A minibinder against WalR, one round at a time

The binder covers two adjoining parts of the target's surface: an exposed N-terminal strand and a largely hydrophobic patch formed by helices and their neighbouring loops. The target is the transcriptional regulatory protein WalR from Micromonospora, possibly just one domain of it, and the binder has 73 residues. Every structure and every statement about binding here comes from computation, and none from experiment.

Target sequence: MTLSQRPLDLPFTEFKLLVHLANRRGVPQSWQELLRTVWGTTDLLGGRDVVKSAIYRLRSRLASIPGGTNYLRTLRGVGYLMPDLPADQP

Starting binder: QPPDFNRPYLAEADDGRRFLLNPGASGSRPTIVPLDAPADRRVVRAEYDADGRLRRFELADPDGRTATEYRVQ

Backbone model:
Amino acid sequence: MTLSQRPLDLPFTEFKLLVHLANRRGVPQSWQELLRTVWGTTDLLGGRDVVKSAIYRLRSRLASIPGGTNYLRTLRGVGYLMPDLPADQP
Amino acid sequence: QPPDFNRPYLAEADDGRRFLLNPGASGSRPTIVPLDAPADRRVVRAEYDADGRLRRFELADPDGRTATEYRVQ
Repeated sequence: MTLSQRPLDLPFTEFKLLVHLANRRGVPQSWQELLRTVWGTTDLLGGRDVVKSAIYRLRSRLASIPGGTNYLRTLRGVGYLMPDLPADQP
Repeated sequence: QPPDFNRPYLAEADDGRRFLLNPGASGSRPTIVPLDAPADRRVVRAEYDADGRLRRFELADPDGRTATEYRVQ
């Protein structure tokens, strides 16, 4: 199997967000969980907005590739997730 | 700081499947995460060229008995 290196450069924060979501695919992650795991803190004033801004930038970068926005979903009032793989929706 | 060849990036296989790749900084482990398959596949082998670029890696298949080789261009 051969990979073409098509580097979509990802700032490290956005990379860590994607890895975290991919490792928990299908399970919504709250902004508090993302702040703790990606930023390493549990108590930051304005932390919800910090996470929201990072998610926004990640979504914009994903939009530059075909189908990239399908990797990231926002559930209002709940959090963020990477959707399950689209195997035949049985 | 020298150019960071270990920057995270997105790679795409010729069948369209995508991977998150972070070859790792000095002292770090490489991270390779499939975006279009289950993300918990273990890196079995990673090979780098003289410039420190990741050239090949193997991911353990879900059955734990076999691995799939990927060549990075």

In the starting model, target Met1 to Ser4 pair through their backbone with the binder's first and sixth strands. The binder's second and third strands lie against target Phe15, Leu18 and Val19, and a loop reaches toward target Arg25, Tyr71 and Met82. Each round makes substitutions in the binder and is compared with the parent sequence, meaning the best design up to that point.

Round 1. D14E and L20E are made together. Asp14, in a loop, forms a backbone hydrogen bond with target Thr2, while Leu20, on the second strand, rests against target Phe15, Leu18 and Val19. Predicted binding is sharply reduced, and the pair is dropped. The variant has no reliable docked position. Putting a carboxylate into a hydrophobic patch seems a likelier cause than lengthening an acidic loop residue, although neither substitution is tested alone.

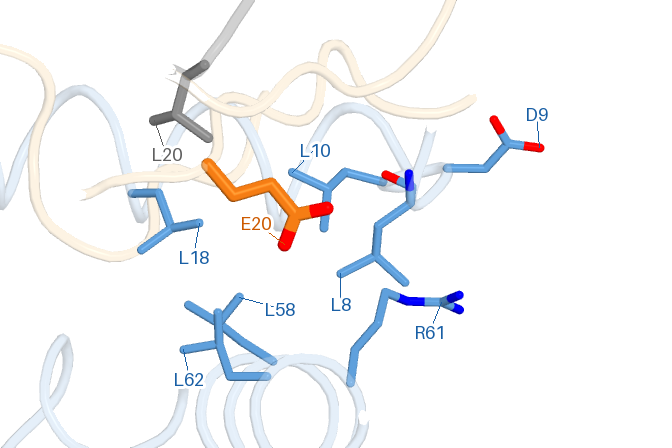
L20E with the variant overlaid on the parent's pose, showing the old side chain in gray, the new one in orange and target residues including Leu8, Leu10 and Leu18 in blue. Dashes in these pictures mark polar contacts in a single prediction; the text follows the consensus of the predictions, so the two can differ.

Round 2. Y9F removes the hydroxyl from a first-strand tyrosine that lies against target Gln5. The substitution is predicted to be neutral, so the parent sequence stays. Phe9 keeps the Gln5 contact, which suggests that the ring is sufficient. Elsewhere, binder Ala37 gains a backbone hydrogen bond to target Arg25, and binder Ala39 leaves target Ala22.

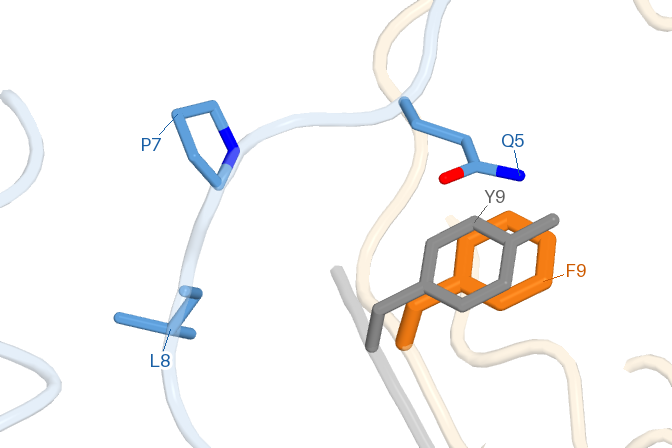
Y9F beside target Gln5, Pro7 and Leu8.

Round 3. E12V alters the first strand where Glu12 pairs, backbone to backbone, with target Ser4. Computed binding goes down, and Glu12 is retained. Val12 preserves the pairing and even adds a contact with target Arg6, so no missing contact accounts for the result. With an arginine so close, the loss of negative charge may be what matters.

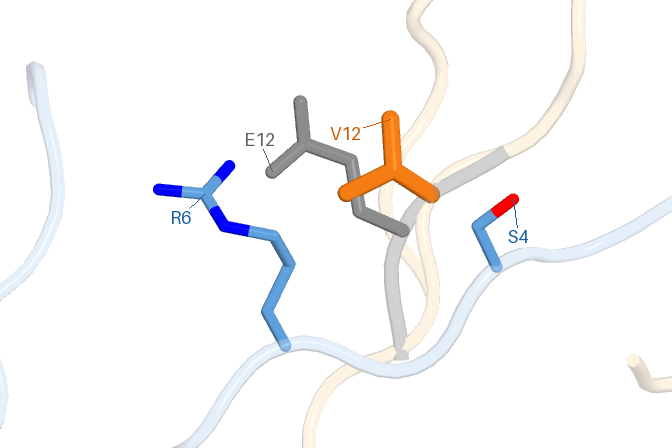
E12V with target Ser4 and Arg6.

Round 4. E12R is combined with V72I. Glu12 is the partner of target Ser4, and Val72, on the sixth strand, only grazes target Leu3. The modelled interaction gets much weaker, and neither substitution is kept. No convincing complex emerges. A positive charge near target Arg6 could be repulsive, but the bulkier Ile72 may also contribute.

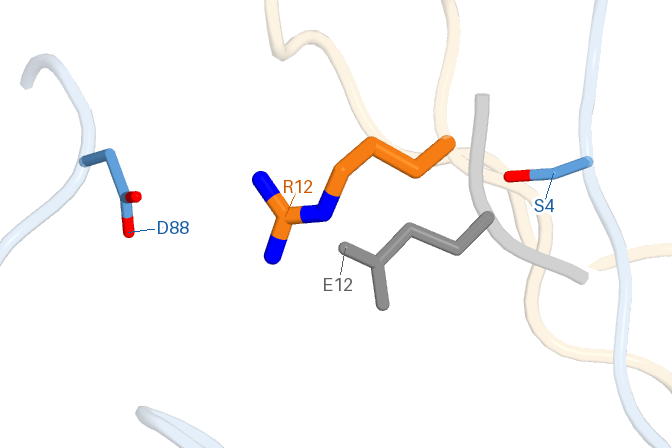
E12R shown with target Ser4 and Asp88.

Round 5. L10I and N22L change the first and second strands. Leu10 sits against target Leu8 and Ile65, and Asn22 against target Phe15. The pair is predicted to be deleterious and is set aside. The binder shifts on the target: Ile10 keeps the old contacts and adds packing and a backbone hydrogen bond with target Arg6, while Leu22 meets target Val19. Binder Pro8 and Arg7 also gain contacts, but positions 20, 22 and 31 all lose Phe15, and binder Arg18 loses Ile65. The gains along the target's N-terminal segment apparently fail to make up for a poorer fit on the helical patch.

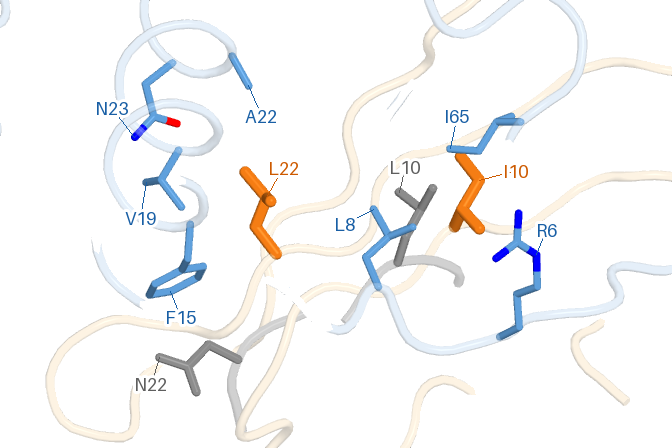
L10I and N22L among target Arg6, Leu8, Phe15, Val19 and Ile65.

Round 6. E12H comes with A37I. Glu12 pairs with target Ser4, and Ala37, in a loop, lightly brushes target Arg25 and Leu85. Predicted binding is reduced, leaving the parent sequence in place. His12 maintains the pairing, and the Ile37 backbone bonds to Arg25. Contacts again appear along the target's N-terminal segment while others, with target Phe15, Val19 and Ala22, disappear. That exchange or the missing acid at position 12 could be responsible, and the two substitutions cannot be separated.

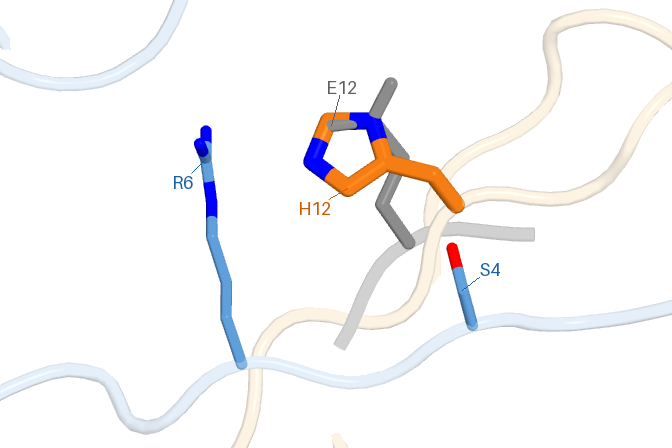
E12H next to target Ser4 and Arg6.

Round 7. Y9F is paired with G24L. Tyr9 lies against target Gln5, whereas Gly24, in a loop, has no consistent contact with the target. The modelled interaction gets stronger, and both substitutions enter the parent sequence. Phe9 now rests on target Arg6, and the binder adds contacts from Leu10 to target Pro7, from the Glu12 backbone to Gln5, and from Asp14 to Ser4. Because Y9F alone was neutral, the gain probably comes from G24L or from the combination. Leu24 makes no lasting contact in this model, so its effect may be indirect, perhaps by limiting the flexibility that glycine gives a loop.

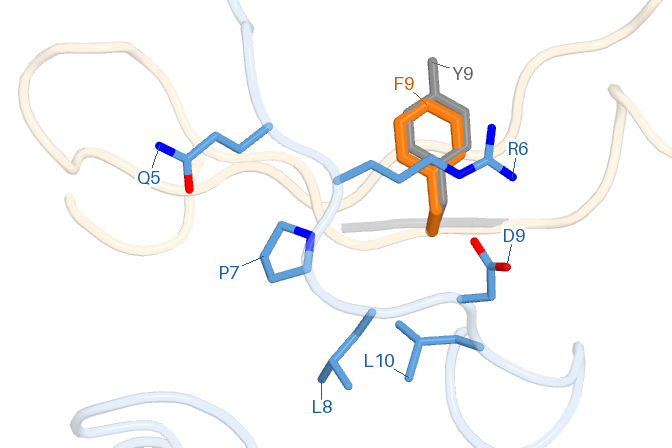
Y9F alongside the target segment from Gln5 to Leu10.

Round 8. L21Y places an aromatic ring on the second strand, where Leu21 contacts target Leu3. Computed binding goes up, and Tyr21 is carried forward with Phe9 and Leu24. The tyrosine itself makes only a glancing contact with target Phe15. Around it the interface rearranges: binder Pro3 and Phe9 settle on target Gln5, with Phe9 leaving Arg6, and binder Leu10 forms a backbone hydrogen bond with Arg6. Binder Pro8 gives up its contacts with target Leu10 and Phe12. The larger side chain may help by changing how the target's N-terminal segment is seated.

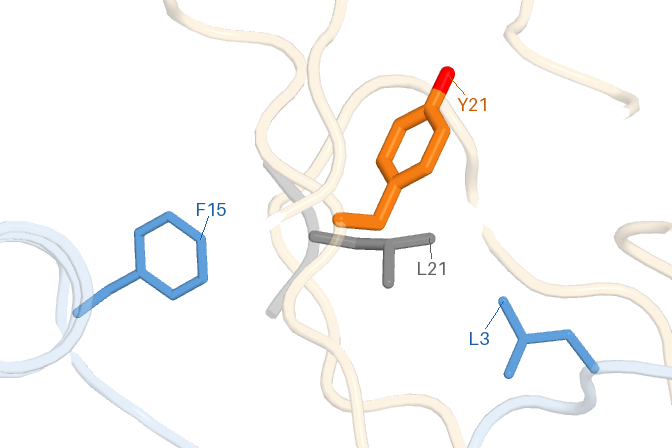
L21Y with target Leu3 and Phe15.

Round 9. D15N and P34A are introduced together. Asp15, in a loop, touches target Met1, and Pro34, on the third strand, bonds through its backbone to target Arg25. Predicted binding falls steeply, and both are discarded. The new residues keep those contacts, and binder Leu10 and Tyr70 even gain packing, but binder Pro38 loses its backbone hydrogen bond to Arg25. Proline at 34 may hold the following loop in shape, or the charge of Asp15 may count. The contacts alone do not explain so large a drop.

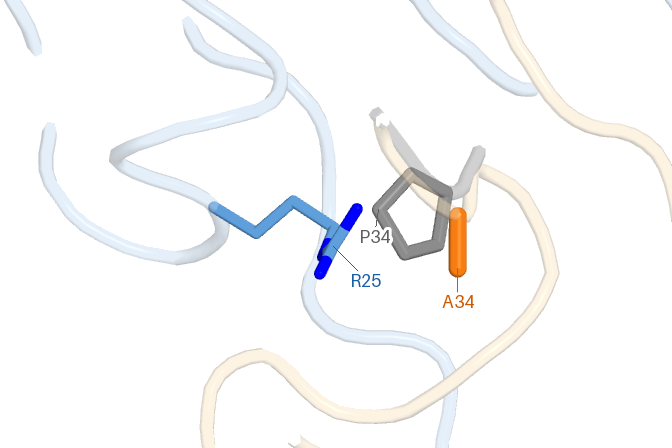
P34A beside target Arg25.

Round 10. D4N removes the charge from a loop residue that is only just in reach of target Gln5. The modelled interaction gets weaker, so Asp4 stays. Asn4 skims target Arg6, and the rearrangement of round 8 is largely undone: binder Pro3 and Phe9 leave Gln5, binder Leu10 loses its bond to Arg6, and binder Pro8 returns to target Leu10 and Phe12. An acid near Arg6 may favor the parent's arrangement even without a firm contact.

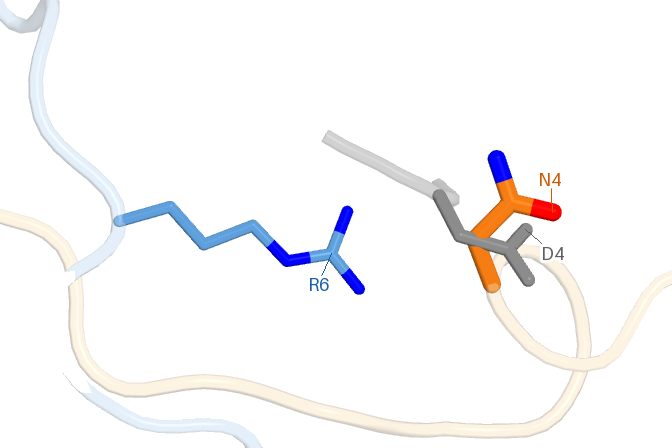
D4N near target Arg6, with the parent binder overlaid on the new pose.

Round 11. F19N changes a second-strand residue that packs against target Leu3, as binder Ala11 and Phe57 also do. It is predicted to be strongly deleterious and is not adopted. The model finds no dependable placement for the binder. A small polar amide probably leaves the hydrophobic pocket around Leu3 poorly filled, and it may unsettle the binder's own fold as well.

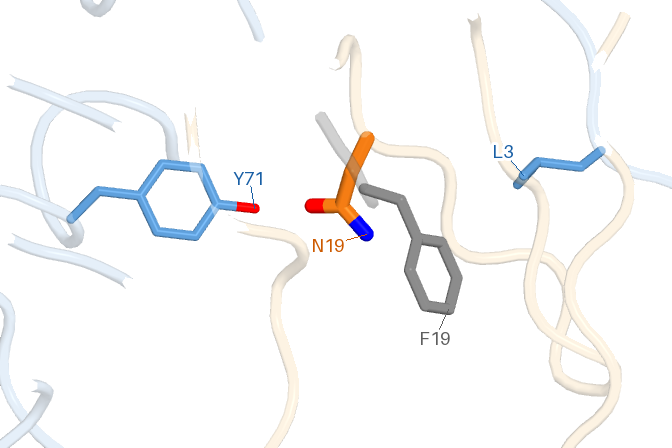
F19N with target Leu3 and Tyr71, the variant overlaid on the parent's pose.

Round 12. L24Y revisits the loop position where, in the current parent sequence, Leu24 touches target Phe12. Predicted binding is essentially unchanged, and the leucine remains. Tyr24 has no persistent target contact, while binder Ala13 picks up target Leu3. The Phe12 contact thus seems dispensable, which fits the idea that replacing glycine matters more here than any particular packing.

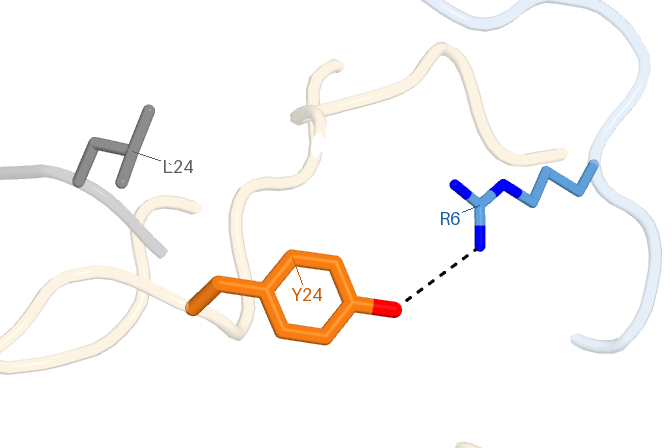
L24Y and target Arg6, with the parent binder overlaid on the new pose.

Round 13. F9I is made with P34K. Phe9 lies on target Gln5, and the Pro34 backbone bonds to target Arg25. Computed binding goes down a long way, and the parent sequence stands. The variant cannot be placed with confidence. Isoleucine lacks the flat ring that both tyrosine and phenylalanine offer, while lysine removes the proline's rigidity and brings a positive charge toward Arg25. Either could be the cause.

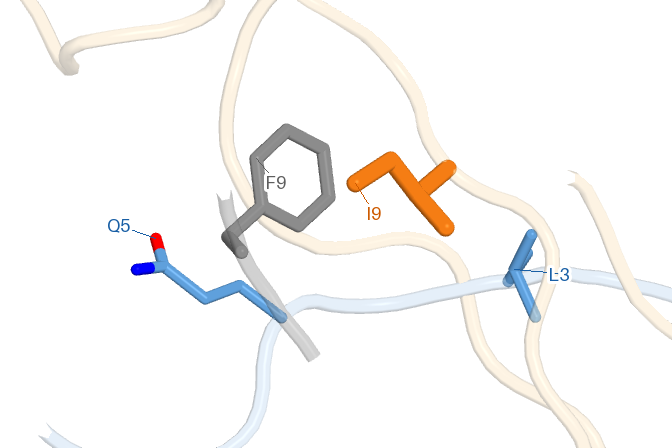
F9I by target Leu3 and Gln5, the variant overlaid on the parent's pose.

Round 14. F19Y adds a single hydroxyl to the ring that contacts target Leu3. The modelled interaction gets much weaker, so Phe19 is kept. Tyr19 still packs against Leu3, and the one contact lost is the backbone hydrogen bond from binder Pro38 to target Arg25, which hardly explains the size of the effect. Taken with F19N, the result suggests that this site tolerates polar groups poorly, even on an aromatic ring.

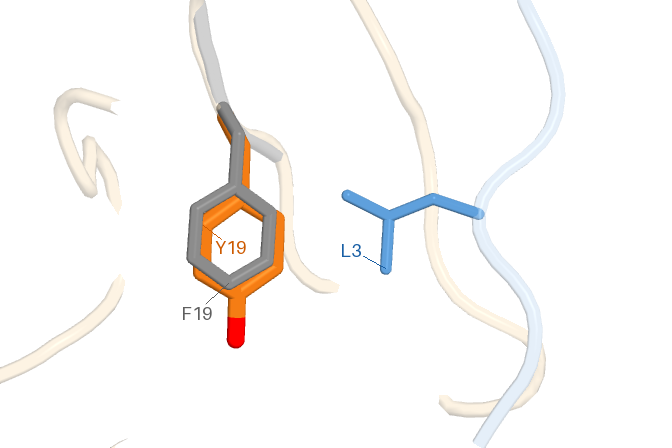
F19Y against target Leu3.

Round 15. E12P and R71E affect both strands that pair with the target. Glu12 bonds to the backbone of target Ser4 and, in this parent sequence, also packs against target Arg6 and forms a salt bridge with it. Arg71 makes backbone hydrogen bonds with target Met1 and Leu3. Predicted binding is greatly reduced, and the pair is rejected. No well-defined complex results. Proline has no amide hydrogen for strand pairing and cannot make the salt bridge, so it is a plausible cause, though the charge reversal at 71 may add to the loss.

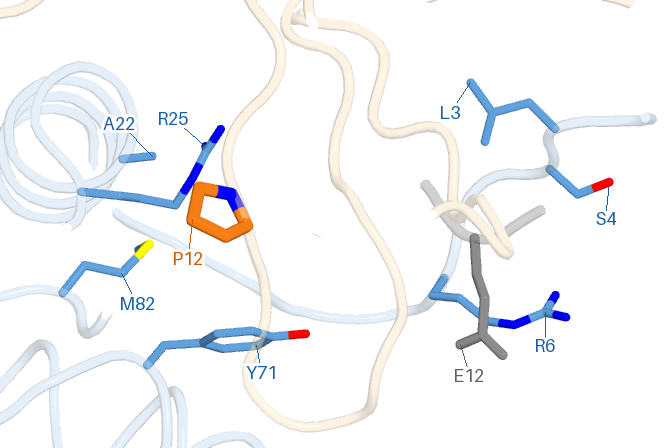
E12P with target residues including Leu3, Ser4 and Arg6, the variant overlaid on the parent's pose.

Round 16. R17E is combined with A39V. Arg17, on the second strand, forms a salt bridge with target Asp88, and the backbone of Ala39, in a loop, bonds to target Asp84. Together they are predicted to be highly deleterious, and neither is carried forward. The binder's position becomes uncertain. Glu17 would turn an attraction to Asp88 into a repulsion, and a branched valine might distort the loop, but their separate effects are unknown.

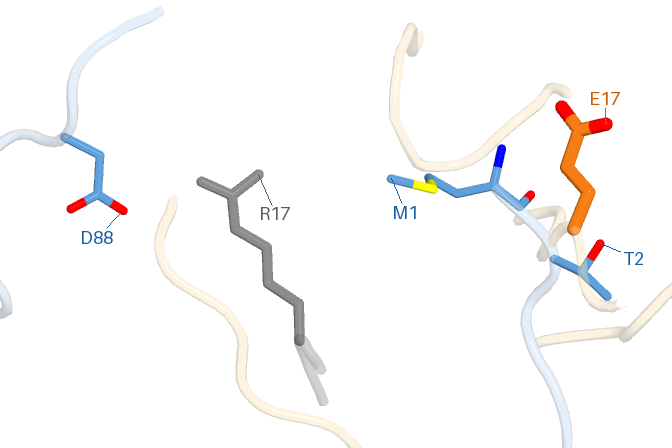
R17E with target Met1, Thr2 and Asp88, the variant overlaid on the parent's pose.

The best design overall is the one from round 8, carrying Y9F, L21Y and G24L. Its predicted binding is much improved over the start, and its interface is modelled with confidence.

Final binder: QPPDFNRPFLAEADDGRRFLYNPLASGSRPTIVPLDAPADRRVVRAEYDADGRLRRFELADPDGRTATEYRVQ

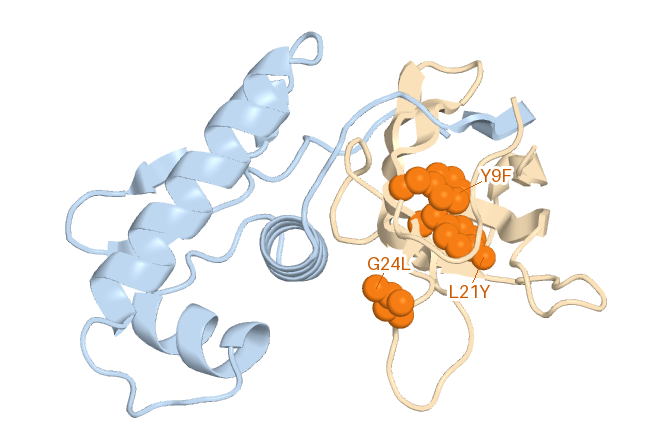
The whole final complex, with the target in pale blue, the binder in pale orange and the side chains that differ from the start as orange spheres.

For this target, the predictions favor a binder that pairs with the N-terminal strand while staying seated on the helical patch. Binder positions 10, 12, 14, 69, 71 and 73 supply the backbone hydrogen bonds to that strand and the adjoining Arg6. Target Leu3 calls for a nonpolar pocket, built from binder Ala11, Phe57 and Phe19, the last of which accepts neither asparagine nor tyrosine. On the patch, binder Leu20 covers target Phe15, Leu18 and Val19, while binder Arg18, Leu35 and Asp36 gather around target Tyr71. These last three are never varied, so their role rests on the modelled contacts alone.

The predictions also favor acids at binder positions 4 and 12, near target Arg6, an aromatic ring at 9, tyrosine at 21, and leucine or tyrosine in place of glycine at 24. On the weaker evidence of paired substitutions, they favor keeping Arg17 opposite target Asp88 and Pro34 ahead of the loop that bonds to target Arg25. The things to avoid are polar or charged groups at the hydrophobic contacts, proline in a pairing strand, like charges facing each other, and new contacts gained at the expense of the fit around target Phe15.